# Side-chain replacements in a minibinder against DJ-1

The target was the protein/nucleic acid deglycase DJ-1-like, from Eutheria.

Target sequence: MFLFSLCFKLLQGPYDVVVLPGGNLGAQNLSESAAVKEILKEQENRKGLIAAICAGPTALLAHEIGFGSKVTTHPLAKDKMMNGGHYTYSENRVEKDGLILTSRGPGTSFEFALAIVEALNGKEVAAQVKAPLVLKD

Starting binder sequence: MNNKKIKKLLLLIILIIIETIAFELENPGGSHDDLFDSEVAKEIISELKENEKGIKTLMKEVKEEGDEEVKKMIEEMEIMLDKILDLQ

Structure prediction before any mutation:
Amino acid sequence: MFLFSLCFKLLQGPYDVVVLPGGNLGAQNLSESAAVKEILKEQENRKGLIAAICAGPTALLAHEIGFGSKVTTHPLAKDKMMNGGHYTYSENRVEKDGLILTSRGPGTSFEFALAIVEALNGKEVAAQVKAPLVLKD
Amino acid sequence: MNNKKIKKLLLLIILIIIETIAFELENPGGSHDDLFDSEVAKEIISELKENEKGIKTLMKEVKEEGDEEVKKMIEEMEIMLDKILDLQ
């Protein structure tokens, strides 16, 4: 459970981004956490970036965050995410709608992370950060 | 652009990748675990291993310039990276 803590600490607070990791059990734990709810509500109220990948977006549904946004998830999490019809579903590998940034799974994790950098610092910075990485191209 | 800011953003990307892999691997039994393609995971871990020295150099540089909270985070990140690399 220290993905939140680490992301929060790398950038001075208030948090530049809140990142929700994947995994079905991980997403369930985040969905049941009152602490996560408070962090997400505060981030939404300050209009800060919220990013979630794989099954992680379902925690946004659980805490009623970003209703009305266009989102993506892992395909196997789609039905859960769309329960209640609160979001518009996208099949894009990375989807950003306002302050909500989502992605599909481990195969899109590099694209997801680069999209976060782009959202925080722009395309030129994201390109500079991408150049030394050989993990995806 | 500030070189220190770019280094912190590189570590943010690496951390997200590490956390995504570690979180998926720690939670394999709760669902259809095809959410995490083992072939993709092996490719990502291999790339982390090939870049281990560069990643740890970057961690050291950011840790030396950071406050106590940043130092603790980098140390935890190093532990997680080592666990992931030991899966190979």
């Amino acid at each position: 459970m220290f993905l939140f803590s680490l992301c929060f600490k790398l950038l001075q607070g208030p948090y530049d981004v809140v990142v929700l990791p994947g995994g079905n059990l991980g997403a369930q734990n985040l969905s049941e956490s009152a602490a996560v709810k408070e962090i997400l509500k505060e981030q939404e109220n300050r209009k800060g970036l919220i990013a979630a990948i794989c099954a992680g977006p379902t925690a946004l549904l659980a805490h009623e965050i970003g209703f009305g946004s266009k989102v993506t998830t892992h395909p196997l999490a789609k039905d859960k995410m769309m329960n209640g019809g609160h979001y518009t579903y996208s099949e894009n590998r990375v989807e950003k709608d306002g302050l909500i940034l989502t992605s599909r799974g481990p195969g899109t994790s590099f694209e997801f992370a680069l999209a976060i950098v782009e959202a925080l610092n722009g395309k030129e910075v994201a390109a500079q950060v991408k150049a030394p990485l050989v993990l995806k191209d | 652009m500030n070189n220190k800011k770019i280094k912190k953003l590189l570590l943010l990307i690496i951390l997200i990748i590490i956390e995504t892999i570690a979180f998926e691997l720690e939670n394999p039994g709760g669902s259809h675990d095809d959410l995490f393609d083992s072939e993709v995971a092996k490719e990502i871990i291999s790339e982390l291993k090939e870049n281990e020295k560069g990643i740890k150099t970057l961690m050291k540089e950011v840790k030396e310039e950071g406050d106590e909270e940043v130092k603790k985070m980098i140390e935890e990140m190093e532990i997680m990276l080592d666990k992931i690399l030991d899966l190979q």

All structures described here, and every gain, loss or tie in binding, were computed rather than measured.

## Asparagine 27 to glutamine

Replacing the binder's asparagine 27 with glutamine left predicted binding steady. Neither version of this loop gave a reliable placement on the target, so no contacts could be compared. The starting design remained the parent sequence.

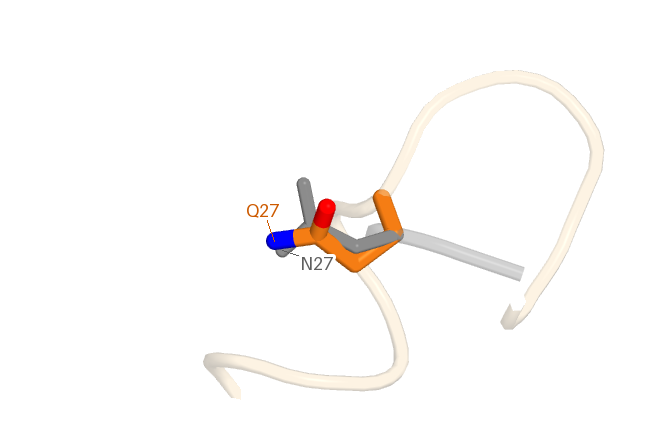
Asparagine 27 to glutamine, with the old side chain gray and the new one orange; target residues, blue in other close-ups, are too distant to appear. Only one of the repeated predictions is pictured each time, with dashes for its possible hydrogen bonds; the text goes by what most predictions agree on, which may be fewer bonds.

## Glycine 54 to phenylalanine and methionine 73 to alanine

According to the model, changing glycine 54 to phenylalanine and methionine 73 to alanine probably left recognition unchanged. With these replacements in the second and third helices, the binding mode was still uncertain, and neither was kept.

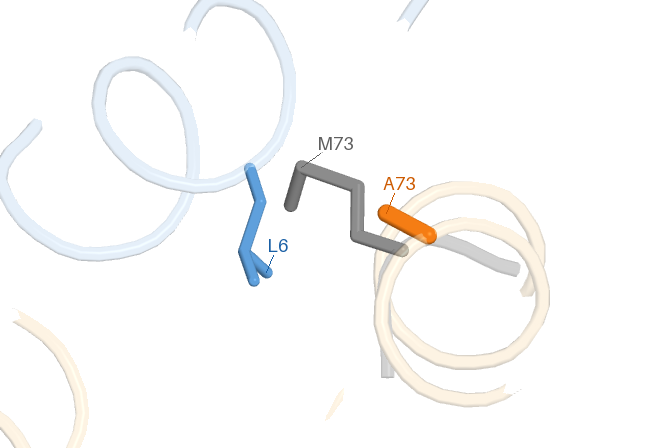
Methionine 73 to alanine, near target Leu6.

## Glutamate 19 to aspartate, glutamate 24 to proline and phenylalanine 36 to tyrosine

In silico, changing glutamate 19 to aspartate, glutamate 24 to proline and phenylalanine 36 to tyrosine hardly altered affinity. Positions 19 and 24 lay in the first helix, and 36 in a loop. Proline tends to disrupt helices, but without a dependable complex the tie revealed little. The parent sequence stood.

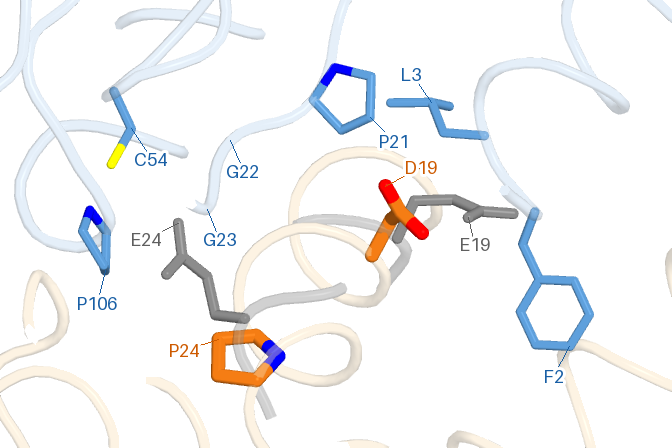
Glutamate 19 to aspartate and glutamate 24 to proline, with target residues including Pro21, Gly22, Gly23 and Pro106.

## Isoleucine 13 to valine

The design changing isoleucine 13 to valine was predicted to bind more tightly than the parent sequence. A defined complex emerged, with Val13 in the first helix resting against the target's Ala113 and Val129. Valine retains isoleucine's branched, nonpolar character with one carbon fewer, which may have let the helix settle against this hydrophobic surface. The replacement was carried forward.

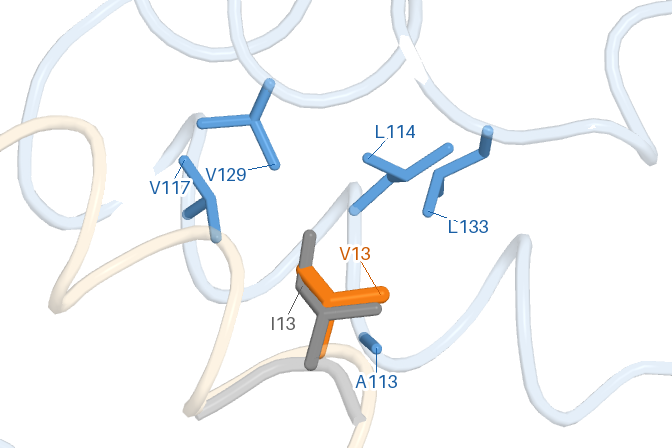
Isoleucine 13 to valine, among target Ala113, Leu114, Val117, Val129 and Leu133.

## Leucine 15 to methionine and glutamate 47 to arginine

With leucine 15 changed to methionine and glutamate 47 to arginine, the modelled binder engaged the target as before. Position 15 merely grazed the target, at Leu10 before and Leu6 afterward. In the second helix, Arg47 kept glutamate's contact with target Leu135 but lost Val134. These nonpolar partners offered neither charge an obvious advantage, and the pair was set aside.

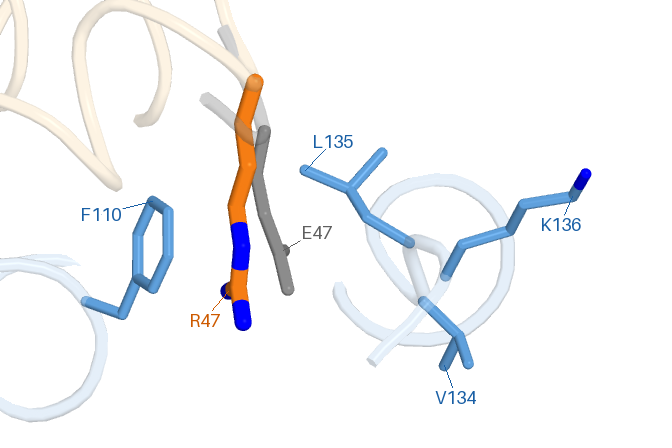
Glutamate 47 to arginine, beside target Phe110, Val134, Leu135 and Lys136.

## Methionine 1 to glutamine

Changing methionine 1 to glutamine gave a computed performance on par with the parent sequence. Methionine had touched the target's Asn121 and Val125, whereas glutamine found no lasting partner. The terminal contact thus seemed dispensable, although contacts elsewhere also shifted. The replacement was not retained.

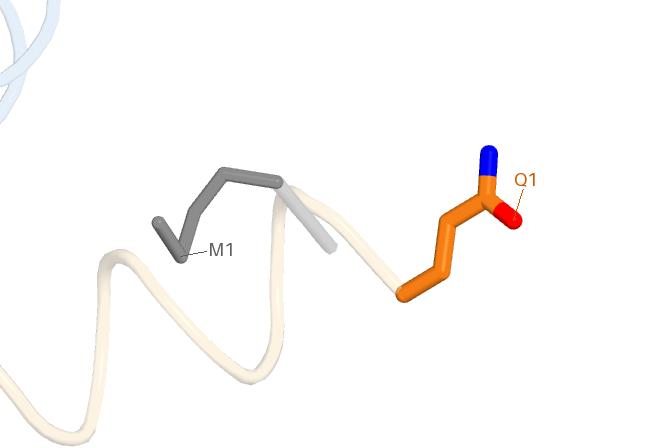
Methionine 1 to glutamine, with no target residue near enough to draw.

## Isoleucine 17 to valine

Introducing the replacement of isoleucine 17 with valine tightened predicted binding. Both side chains lay against the target's Ser109 and Phe110, but new contacts appeared along the first helix: binder Ile6 reached target Val129, Val13 reached Phe110, and Glu24 reached Gly22. Although binder Ile44 lost Phe110, the smaller residue may have seated this helix better. The design became the parent sequence.

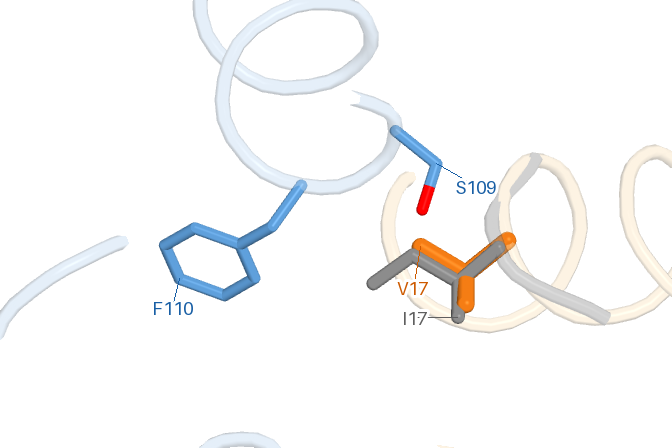
Isoleucine 17 to valine, against target Ser109 and Phe110.

## Asparagine 27 to glutamine with Val13 and Val17

In this background, the model indicated that changing asparagine 27 to glutamine probably enhanced recognition. Asparagine had contacted target Gly26, while glutamine only brushed Gly23 and Asn24, which hardly explained the gain. Adjustments elsewhere may have mattered: binder Ile21 gained target Pro106 and Ile44 gained Gly107 and Phe110, though Thr20 and Glu24 lost contacts. Gln27 was kept, its benefit apparently depending on an already seated binder.

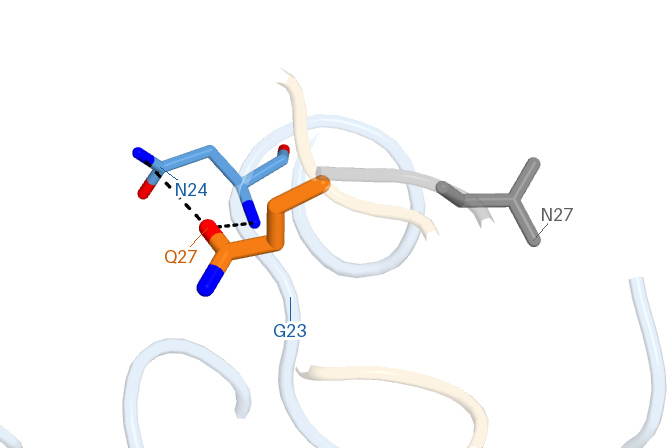
Asparagine 27 to glutamine, near target Gly23 and Asn24.

## Glutamine 27 to lysine

By computation, changing glutamine 27 to lysine had little effect on affinity. Lysine skimmed the target's Gly23 and Leu25, much as glutamine had skimmed Gly23 and Asn24. This peripheral site seemed to accept either long, polar side chain. Glutamine stayed.

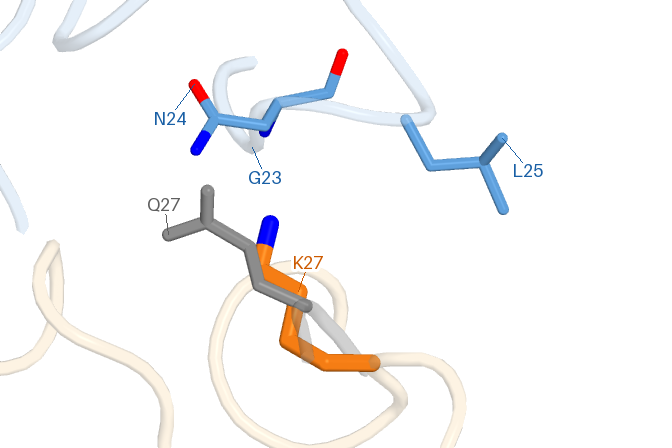
Glutamine 27 to lysine, near target Gly23, Asn24 and Leu25.

## Isoleucine 44 to tryptophan

The design changing isoleucine 44 to tryptophan was predicted to bind far more loosely. From the second helix, isoleucine had fitted against target Pro106, Gly107 and Phe110; tryptophan met only Ser109. The binder shifted, and its Glu47 lost a hydrogen bond to the backbone of target Lys136. The indole ring was probably too bulky for the site, and isoleucine was retained.

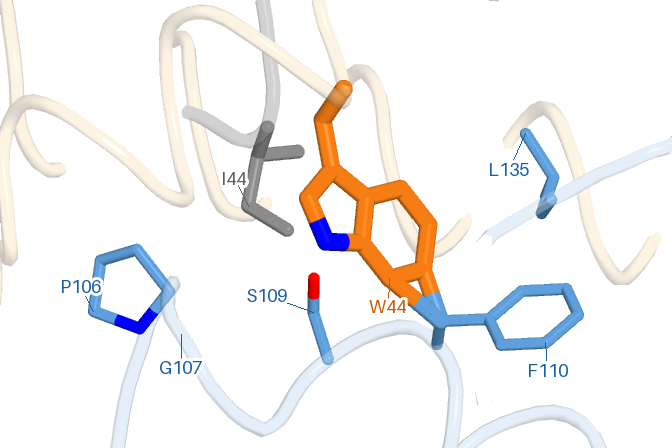
Isoleucine 44 to tryptophan, with target Pro106, Gly107, Ser109, Phe110 and Leu135.

## Valine 17 to glutamate

With valine 17 changed to glutamate, the modelled binder engaged the target much less readily. Glutamate still touched target Phe110 and formed a hydrogen bond to Ser109, but binder Thr20 lost Ser109, while Ile21 and Glu24 lost Pro106. The hydrogen bond probably could not repay the cost of stripping water from a carboxylate at a site suited to nonpolar residues. Valine stayed.

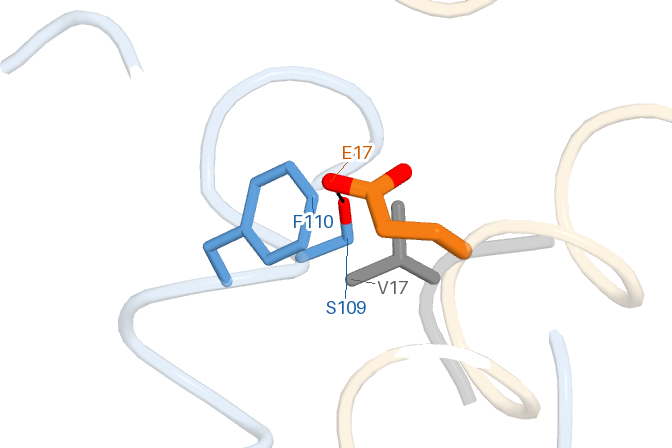
Valine 17 to glutamate, against target Ser109 and Phe110.

## Leucine 9 to tryptophan and threonine 20 to tryptophan

Changing leucine 9 to tryptophan and threonine 20 to tryptophan gave a far worse computed performance than the parent sequence. Trp9 gave up target Val129 but reached Val117 and Leu120 and hydrogen-bonded to Asn121. Trp20 spread beyond Pro106 and Ser109 to residues including Pro21, Ile53 and Cys54. Meanwhile, binder Val13, Ile21 and Phe23 lost contacts, suggesting that the added bulk disturbed the first helix's fit. Neither replacement could be blamed individually, and both were dropped.

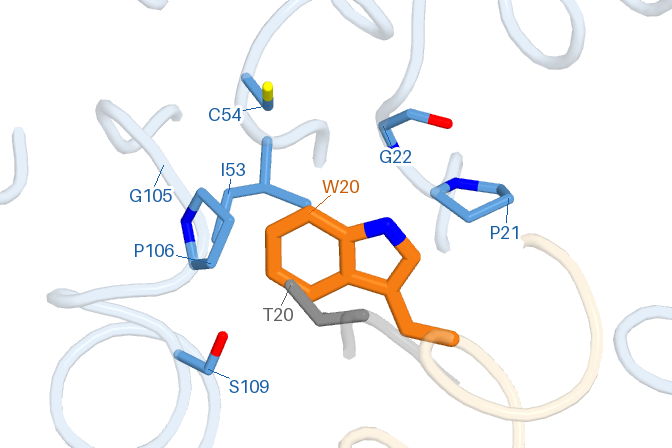
Threonine 20 to tryptophan, with target residues including Pro21, Ile53, Cys54, Pro106 and Ser109.

## Glutamate 24 to aspartate

Shortening glutamate 24 to aspartate left predicted binding about level. Glutamate had leaned on target Pro106, whereas aspartate only grazed it and Gly23, and binder Ile21 also lost Pro106. Those contacts appeared to contribute little by themselves. The parent sequence was unchanged.

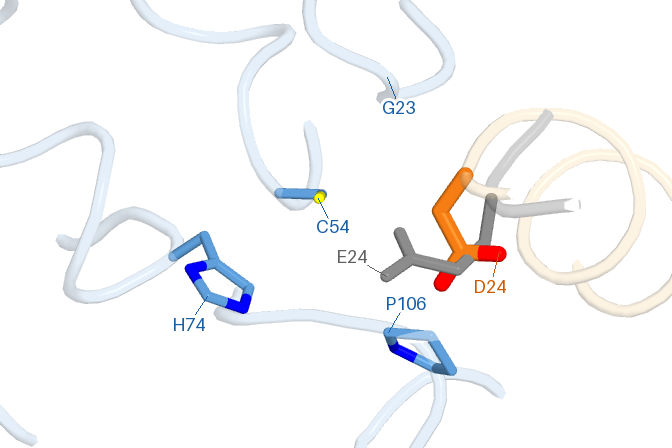
Glutamate 24 to aspartate, near target Gly23, Cys54, His74 and Pro106.

## Leucine 10 to valine and valine 40 to glutamate

The model suggested that changing leucine 10 to valine and valine 40 to glutamate probably improved recognition. Val10 kept target Val129 but gave up Pro132 and Leu133; Glu40, in the second helix, kept Gly107 but gave up Pro106. Binder Glu24 gained a hydrogen bond to the backbone of target Gly23. The pair may have eased the overall fit, but their contributions could not be separated. Both were carried forward.

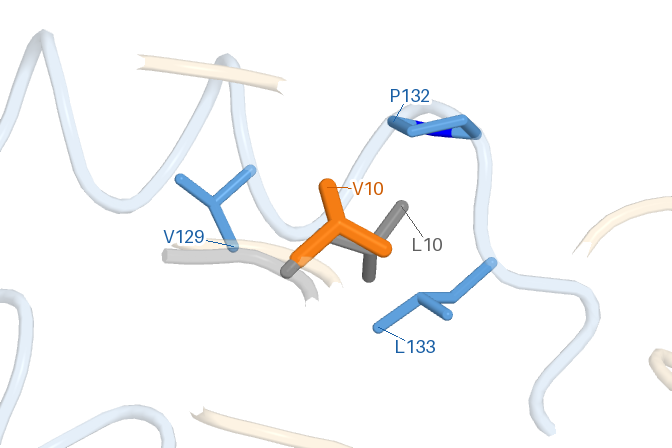
Leucine 10 to valine, beside target Val129, Pro132 and Leu133.

## Leucine 12 to phenylalanine, phenylalanine 23 to threonine and glutamate 47 to tyrosine

In silico, changing leucine 12 to phenylalanine, phenylalanine 23 to threonine and glutamate 47 to tyrosine raised affinity. Leu12 had only grazed target Phe8, whereas Phe12 lay against Ile116 and Val117. Thr23 eased away from target Pro21, which binder Glu19 now met. Tyr47 kept target Leu135, added Phe110 and Leu133, and hydrogen-bonded to the backbone of Leu133 instead of Lys136. The new rings plausibly covered more hydrophobic surface, though no replacement was tested alone. All three entered the parent sequence.

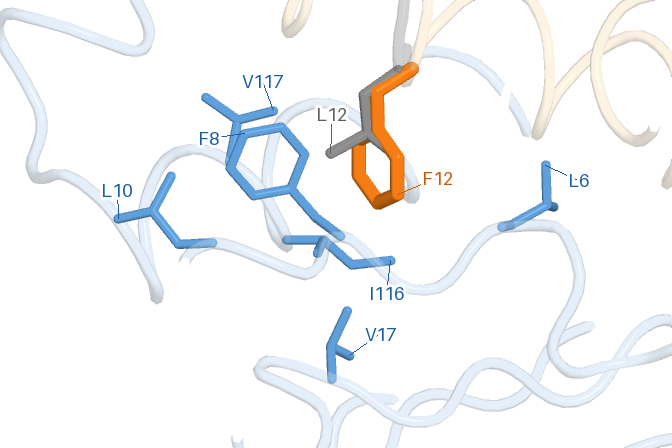
Leucine 12 to phenylalanine, with target residues including Phe8, Ile116 and Val117.

## Valine 13 to tryptophan

The design changing valine 13 to tryptophan was predicted to bind far more loosely. Tryptophan kept the target's Phe110, Ala113 and Leu114, exchanged Leu133 for Val129, and hydrogen-bonded to the Phe110 backbone. However, binder Val10 lost Leu133, and Tyr47 lost its hydrogen bond to that residue. Together with the earlier preference for valine over isoleucine, this implied a site with little spare room. Valine was retained.

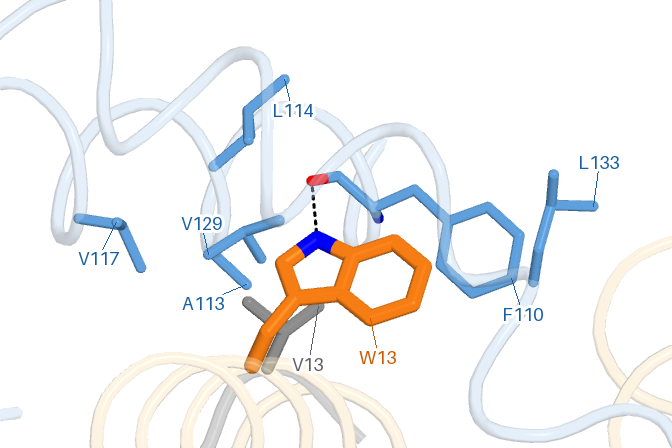
Valine 13 to tryptophan, among target Phe110, Ala113, Leu114, Val117, Val129 and Leu133.

## What the target favored

The best design combined Val10, Phe12, Val13, Val17, Thr23, Gln27, Glu40 and Tyr47. It was predicted to bind far better than the starting design, through a confidently modelled interface.

Final binder sequence: MNNKKIKKLVLFVILIVIETIATELEQPGGSHDDLFDSEEAKEIISYLKENEKGIKTLMKEVKEEGDEEVKKMIEEMEIMLDKILDLQ

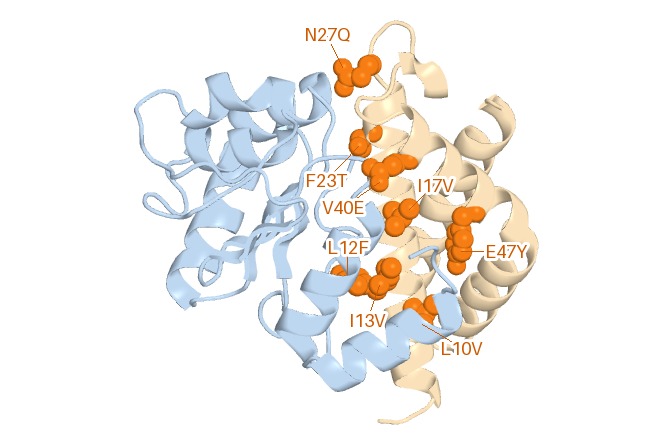
The final complex, with the target pale blue, the binder pale orange and side chains differing from the start as orange spheres.

The predictions favored a first helix laying compact, nonpolar side chains against the target's hydrophobic surface. The clearest preferences were for valine at binder position 13, against Phe110, Ala113, Leu114 and Leu133, and at 17, against Ser109 and Phe110. Binder Ile6, Leu9 and Val10 gathered around target Val129, while Ile44 in the second helix met Gly107 and Phe110.

Aromatic residues appeared to suit the flanks, with binder Phe12 on target Ile116 and Val117, and Tyr47 on Phe110, Leu133 and Leu135, although they were only tested jointly. Position 27 accepted a long, polar residue. Polar links completed the final model: binder Glu40 formed a salt bridge with target Arg93, Lys5 hydrogen-bonded to Asn121, and Glu24, Asp37 and Tyr47 bonded to the target's backbone.

The predictions disfavored a negative charge at binder position 17, tryptophan at 13 or 44, and paired tryptophans at 9 and 20. A snug fit of the helices appeared to matter more than extra contacts or hydrogen bonds from any one side chain.